# Side chains at a minibinder interface with amino-acid N-acetyltransferase

The target is an amino-acid N-acetyltransferase, or one domain of it. Its binding site spans several strands and their neighbouring helices and loops.

Target sequence: MLTAAKLPVSDLPTSLTNFYVAVDAGKVTGVIGLEIYGNYGLLRSLAVSPQYRKQGIANILLNEVECLAKSKKLKAIYLLTETASEYFKRKGYVSLSRGEVADEIKGSSEFSHVCPVSAMVMKKELN

Starting minibinder, 73 residues: HNPWAPRPGYFTIYLYRFEEDSVRRFRLLVDENGRVVAREEQPPSFFPYSREELEDAVRYALQGGEFAELLVN

A model of the two together, with the target as the first chain:
Amino acid sequence: MLTAAKLPVSDLPTSLTNFYVAVDAGKVTGVIGLEIYGNYGLLRSLAVSPQYRKQGIANILLNEVECLAKSKKLKAIYLLTETASEYFKRKGYVSLSRGEVADEIKGSSEFSHVCPVSAMVMKKELN
Amino acid sequence: HNPWAPRPGYFTIYLYRFEEDSVRRFRLLVDENGRVVAREEQPPSFFPYSREELEDAVRYALQGGEFAELLVN
């Protein structure tokens, strides 16, 4: 069983404006968020319930955020993952070094505060 | 045969967006490999949850509630 990552209440987003929530039978089954920095997006808080087949819900959530990013003409989406790099590779994300990250993303609080050595930085170019 | 794979067939989900306080309903066709092979948006129905209830549920889940699979920080 994976331990759920905890965010201290003070570190949680105060606004869920660019968040999507998947609901099935009155239960939250998944969540995803997008933070926008200049021409780039930082994908945040993709989490899925283990009681539902998570690939299907994660796919839906990711597609919606990617469509949102394209509608806003973002150049790329970045993310940090400790556990799911193979999933994102199958979705067209490519790992990169931290020196290759756009300056707009480097300045984000998520990137500067949640950057453990084990987390992989990944990017998907949008056209 | 993979018994942990997503169940094939139709799957209905509501997708809520906080920015617009809006809900969309989708009927998804999932194949034997867990892939969504068709998606049809449908009119929403029976979504009796307030924005505040959804905010509370999301924040609870992200604090280590029901979500055991964090895919992205």

Every structure and outcome here comes from computational prediction, not measurement. Each candidate is made from the baseline, the best design so far, and compared with it. Residues belong to the binder unless marked as the target's.

## The strands and helix

Problem: What does L70P do in strand 4?

Solution: The candidate ranks about the same, so the baseline stays. Proline keeps the backbone hydrogen bond to target T83 and adds contact with target A47, while N73 loses its backbone bond to target L80. These changes may offset each other.

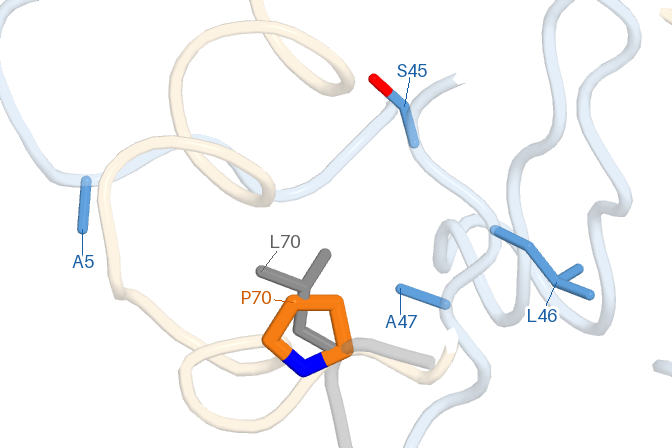
L70P with target A5, S45, L46 and A47, showing the old side chain in gray, the new in orange and the target in blue. Each close-up shows one of several predicted models, with close polar atoms joined by dashes; a bond that most other predictions lack is treated as absent in the text.

Problem: How does I13L fare in strand 1?

Solution: The rank hardly moves, and isoleucine stays. Isoleucine touches target A22 and I57, whereas the equally sized leucine keeps only the alanine contact here.

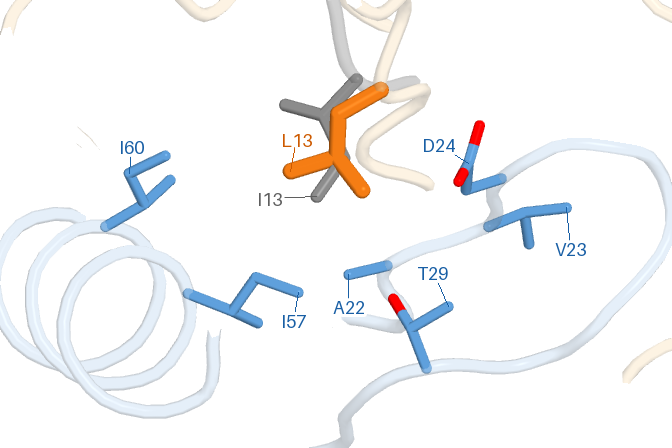
I13L beside target A22, V23, I57 and I60.

Problem: What follows from W4E in a loop and A61F in the helix?

Solution: The pair ranks higher and becomes the baseline. Position 4 has no steady target contact before or after. Alanine 61 has none either, but phenylalanine nestles against target V28, T29, G30, V31, A47 and V48, taking over some contacts from F67. Covering this largely nonpolar patch probably helps, though the mutations are not tested separately.

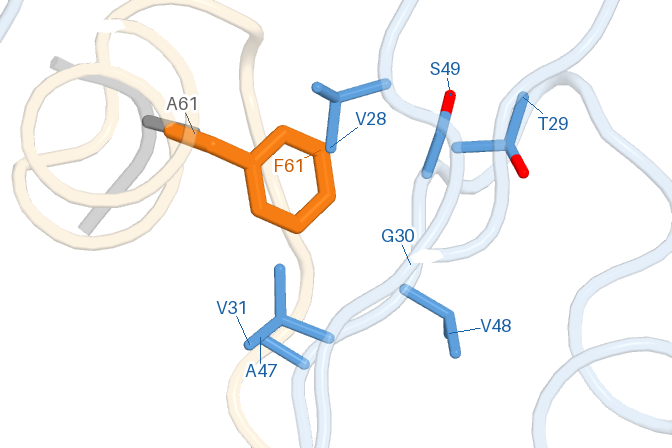
A61F with target V28 to V31 and A47 to S49.

Problem: How do I13V in strand 1, R59A in the helix and V72Q in strand 4 fare together?

Solution: They rank lower and are dropped. V72 sits among target L43, R44, L46, L79 and F88 and bonds to the backbone of target S45 and L46. Glutamine holds none of these contacts, and the binder shifts. Position 13 also trades target I57 and I60 for A22, and position 59 loses a hydrogen bond to target P13, so the blame may be shared.

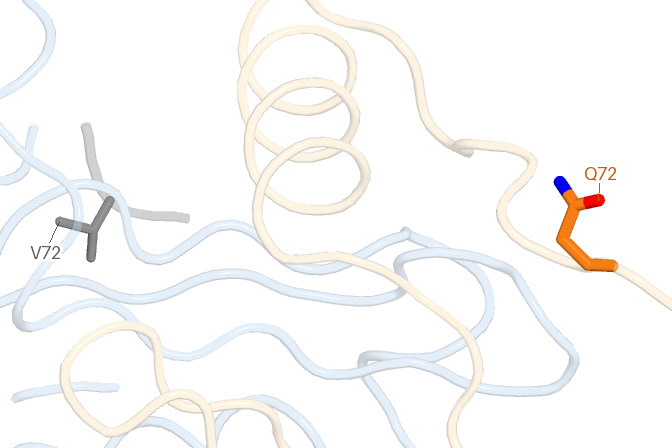
V72Q, with the old binder overlaid on the new pose.

Problem: What if V72Q instead accompanies L62F in the helix?

Solution: This candidate also ranks lower and is set aside. F62 touches target L12 and S45 just as leucine does, but Q72 again leaves its pocket as the binder moves. The polar amide seems the likelier cause.

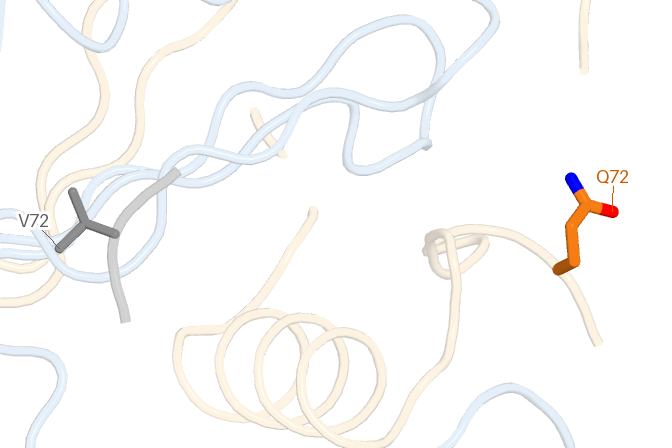
V72Q in the candidate carrying L62F, with the old binder superimposed on the new pose.

Problem: What does V72E do alone?

Solution: Glutamate ranks lower, so valine stays. The pocket contacts and the backbone bonds to target S45 and L46 disappear, and the binder repositions. Burying a charge or an unpaired amide among hydrocarbon side chains is costly, which plausibly explains both replacements at 72.

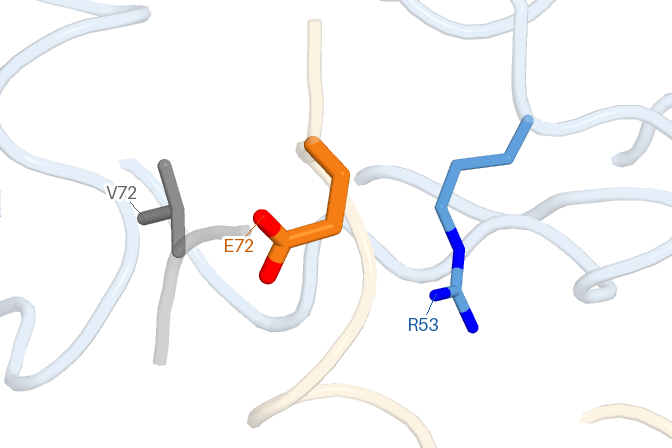
V72E near target R53, with the old binder overlaid on the new pose.

## The loops and their neighbours

Problem: Where does the loop mutation G64N place the design?

Solution: It ranks about level and is not kept. Glycine only grazes target A4, A5 and K6, and asparagine finds no lasting partner, so little seems to be at stake.

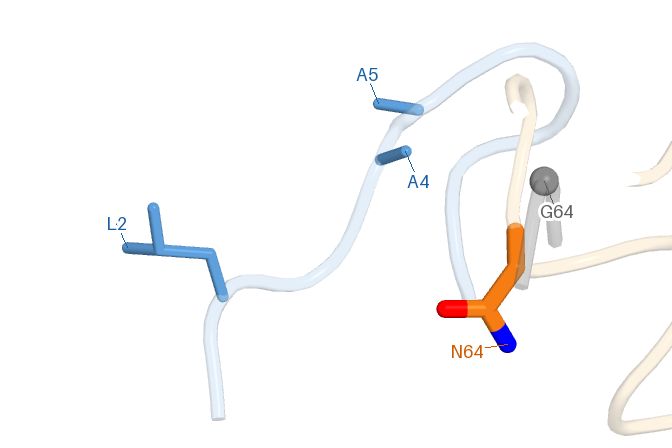
G64N near target L2, A4 and A5.

Problem: What comes of Y16S and F18Y in strand 1?

Solution: The rank is essentially unchanged, and the baseline stands. S16 gives up side-chain contact with target V21 but retains the backbone bond. Y18 still touches target L16 and V21, and its backbone bonds to target N18 as well as F19. Preserved strand pairing may explain the tolerance.

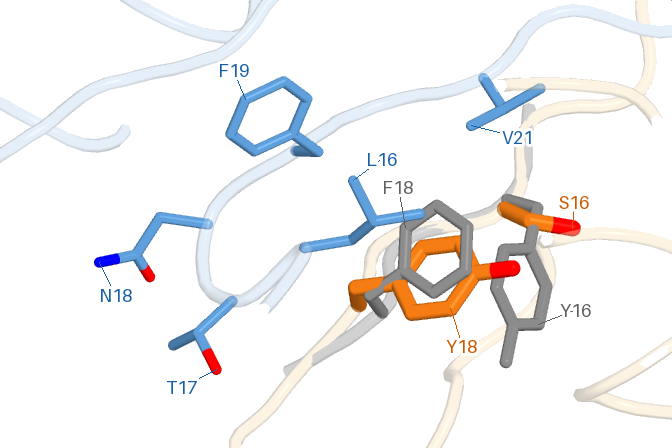
F18Y and Y16S with target L16 to F19 and V21.

Problem: How does the loop respond to Y49Q?

Solution: The candidate ranks alongside the baseline, and tyrosine stays. Both side chains lie against target G26. Glutamine adds a hydrogen bond to its backbone, perhaps worth little where water can compete.

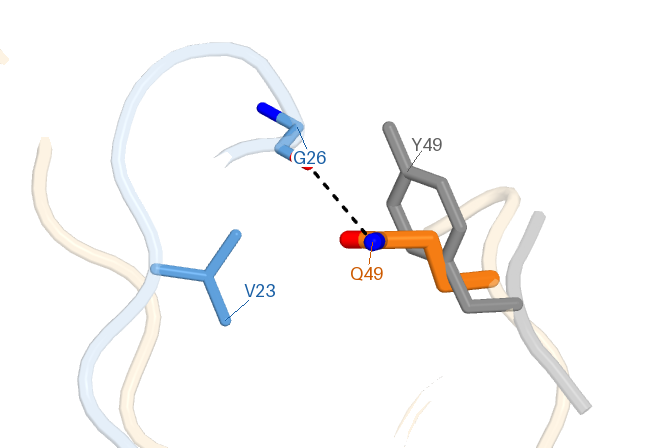
Y49Q beside target V23 and G26.

Problem: What happens with V30I in strand 2 and F61E in the helix?

Solution: Together they rank lower, and neither is kept. I30 gains contact with target Q55, but E61 abandons the patch around target V28, V31 and A47, which F67 partly reclaims. A carboxylate probably suits this nonpolar surface poorly, although its effect is not isolated.

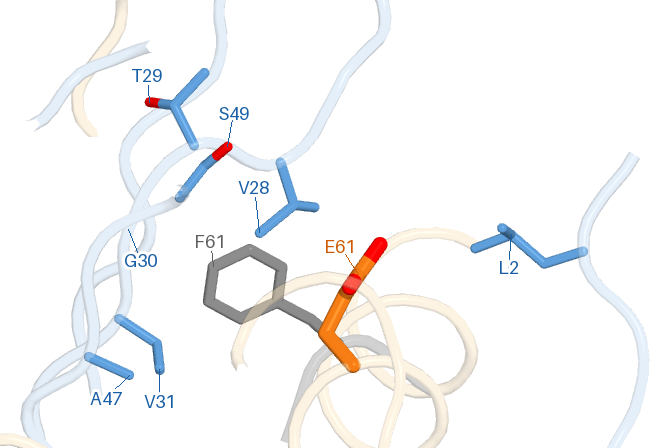
F61E with target V28 to V31, A47 and S49.

Problem: What is the effect of F18L in strand 1?

Solution: Leucine ranks higher and enters the baseline. It keeps contact with target L16, F19 and V21, releases target T17 and adds a backbone bond to target N18. Tyrosine makes that bond too, so the bond alone is an unlikely explanation. A smaller nonpolar side chain may simply fit more comfortably.

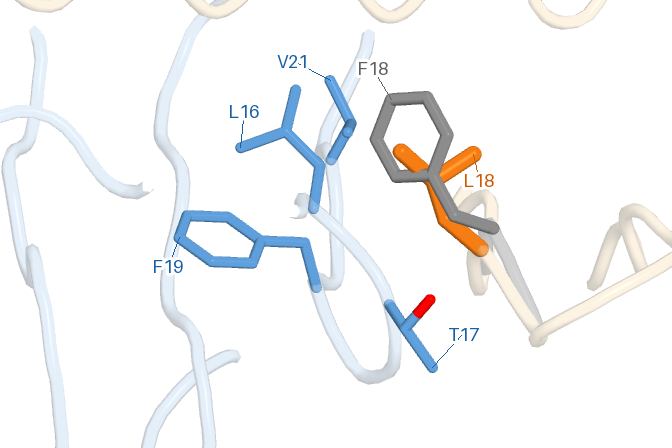
F18L among target L16, T17, F19 and V21.

Problem: How does F67D fare in the loop before strand 4?

Solution: It ranks higher and is carried forward. With F61 occupying its former patch, F67 touches only target A4, while aspartate lies against target P50. No salt bridge appears, so the benefit may come from replacing an underused hydrophobic ring with a group at home in water.

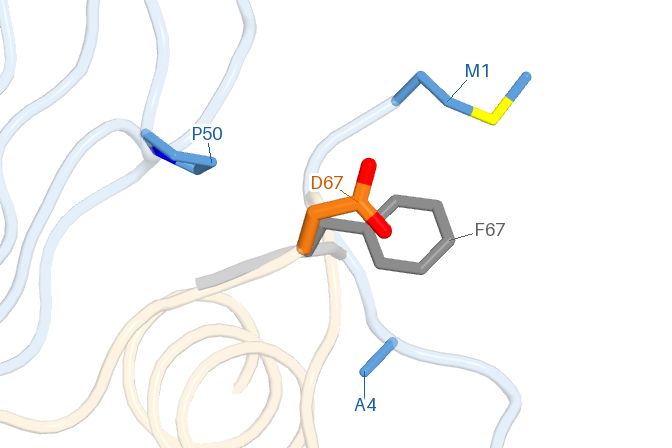
F67D near target M1, A4 and P50.

Problem: What results from F61A and Q63E in the helix, plus E66D in the following loop?

Solution: The set ranks lower and is discarded. E63 gains contact with target L12, and position 66 remains peripheral. Alanine loses all the ring's contacts, across target V28 to V31 and A47 to S49. Uncovering that patch is the likeliest cost.

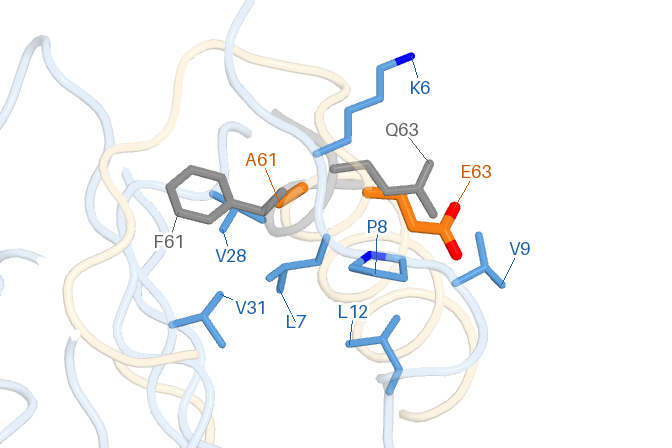
F61A and Q63E with target K6 to V9, L12, V28 and V31.

## Along strand 1 and across the interface

Problem: How do I13L in strand 1, E19D in the next loop and A57L in the helix combine?

Solution: The candidate ranks higher, and all three join the baseline. Position 13 now reaches target V23, I57 and I60 as well as A22. Position 57 exchanges target L2 for V28, and D19, like glutamate, only brushes target T17. Fuller nonpolar packing may help, but I13L alone is neutral in the starting design, so no single mutation earns the credit.

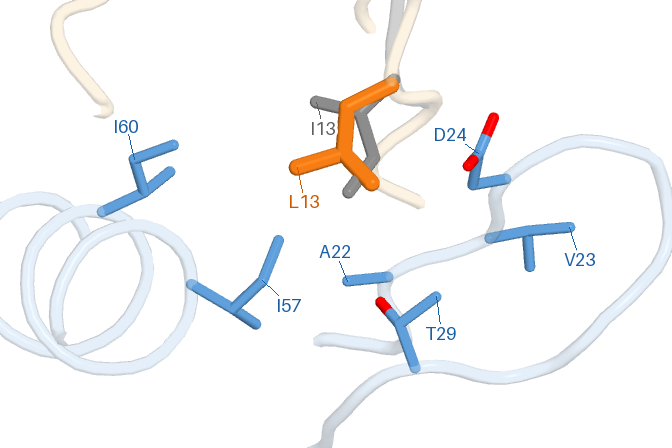
I13L with target A22 to D24, T29, I57 and I60.

Problem: What does L13F do at the same strand position?

Solution: Phenylalanine ranks lower, leaving leucine in place. The ring retains target A22 and I60 but loses target V23 and I57, and nearby F11 also parts from target I57. It may be too bulky or rigid for this space.

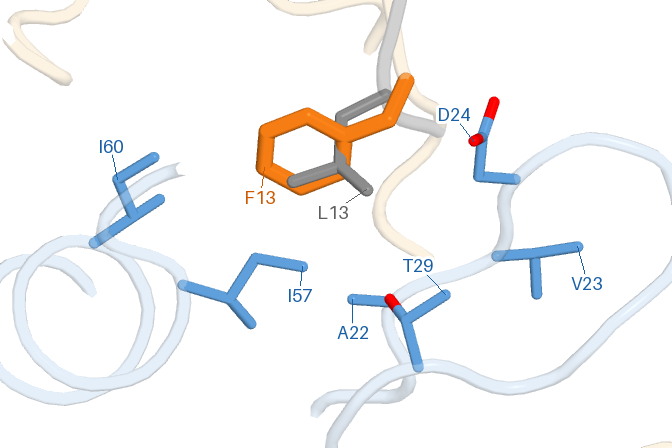
L13F beside target A22, V23, I57 and I60.

Problem: Where do R17K in strand 1 and E55D in the helix leave the design?

Solution: Its rank is much the same, so neither is adopted. K17 still rests against target Y20 and L68, adding a hydrogen bond to target N18, and D55 still meets target L16. Both conserve charge and packing partners, which probably explains the tie.

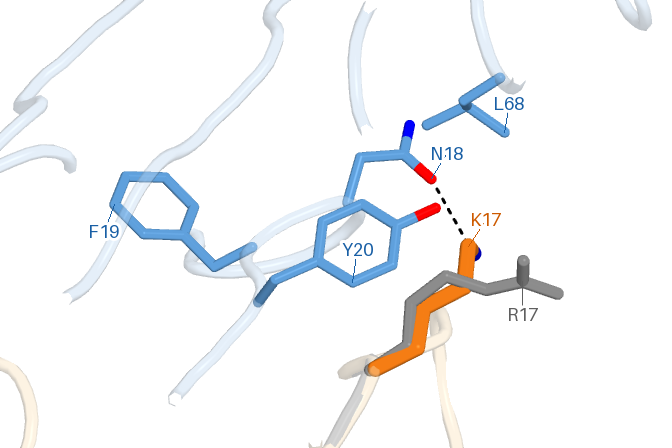
R17K with target N18, F19, Y20 and L68.

Problem: How does strand 1 respond to L18R?

Solution: Arginine ranks lower and is not kept. It preserves contact with target L16 and the backbone bonds to target N18 and F19, so its own contacts do not explain the result. V58 loses target F19, hinting that the long, charged side chain disturbs nearby packing.

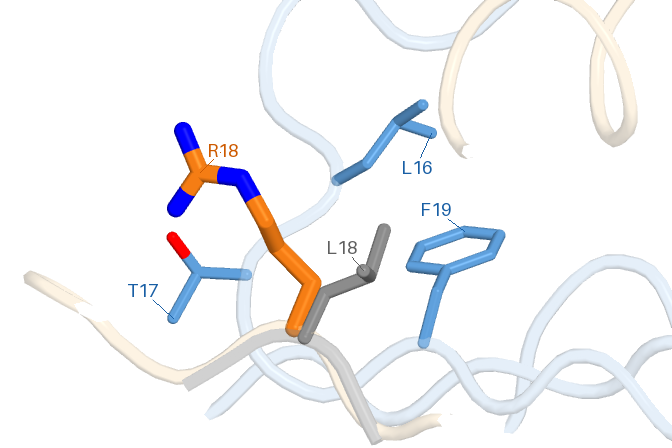
L18R near target L16, T17 and F19.

Problem: What follows from L18Y in strand 1, F61H in the helix and N73Q at the C-terminus?

Solution: This candidate ranks far lower, and the baseline holds. Y18 adds contact with target V21, and Q73 reaches target L80, E82 and P116. H61 keeps most of its patch, losing target V48 but hydrogen bonding to the backbone of target A47. The contacts do not explain so large a fall. Polar groups at two nonpolar sites may contribute, but the effects cannot be separated.

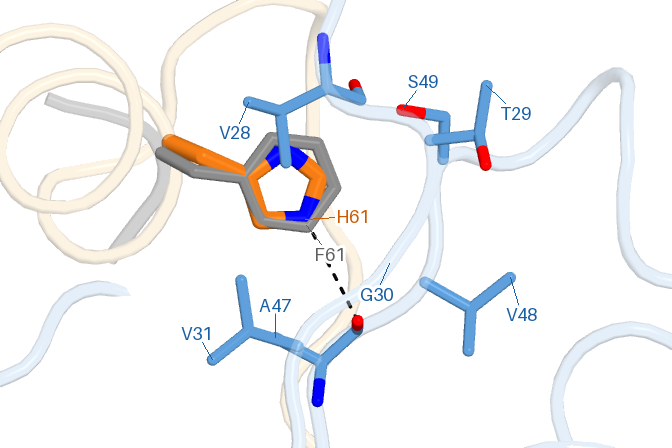
F61H with target V28 to V31 and A47 to S49.

Problem: How do R17Q and L18R in strand 1 fare with R39E in strand 3?

Solution: The combination ranks lower and is dropped. R39 forms a salt bridge with target E64, whereas E39 puts like charges together. Q17 hydrogen bonds to target Y20 but loses target L68, and R18 loses the backbone bond to target N18. Repulsion may contribute, although L18R already ranks lower alone.

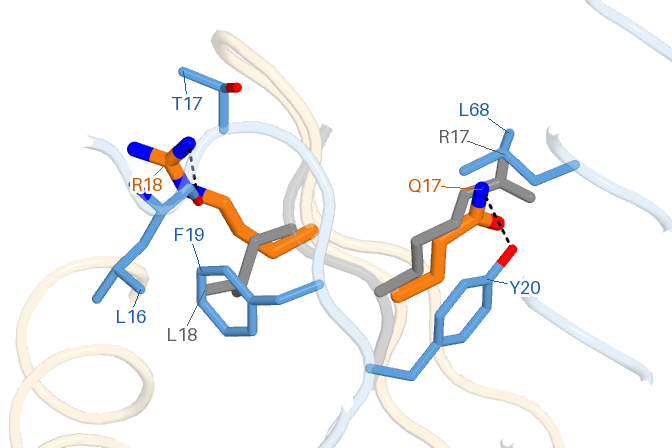
L18R and R17Q with target L16, T17, F19, Y20 and L68.

## The whole interface

The best design in the series is the candidate that adds I13L, E19D and A57L to W4E, A61F, F18L and F67D. It ranks far higher than the start, and its interface is predicted with confidence.

Final sequence: HNPEAPRPGYFTLYLYRLDEDSVRRFRLLVDENGRVVAREEQPPSFFPYSREELEDLVRYFLQGGEDAELLVN

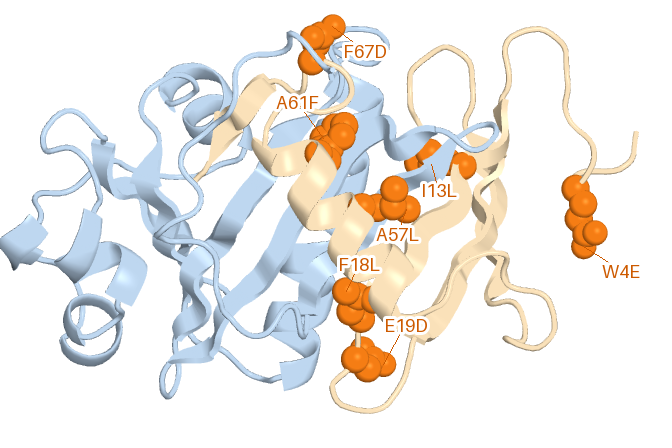
The final complex, with the target pale blue, the binder pale orange and side chains that differ from the start as orange spheres.

The predictions favor a binder that pairs backbones along two stretches: strand 1 with target N18, F19, V21 and V23, and strand 4 with target S45, L46 and V48. Nonpolar side chains support this pairing. Valine at 72 fills the pocket around target L43, L46, L79 and F88, and phenylalanine at 61 covers the patch around target V28, V31 and A47. Leucine suits position 18 beside target L16 and, in combination, positions 13 and 57. Around these anchors, the best model places aspartate at 67 beside target P50 and keeps arginine at 39 opposite target E64.

The predictions disfavor polar or charged residues at 72, arginine at 18 and phenylalanine at 13. Every candidate that replaces F61 with a small, polar or charged residue also ranks lower, though each carries other mutations. Throughout, matching a side chain's size and polarity to its site appears to matter more than adding contacts.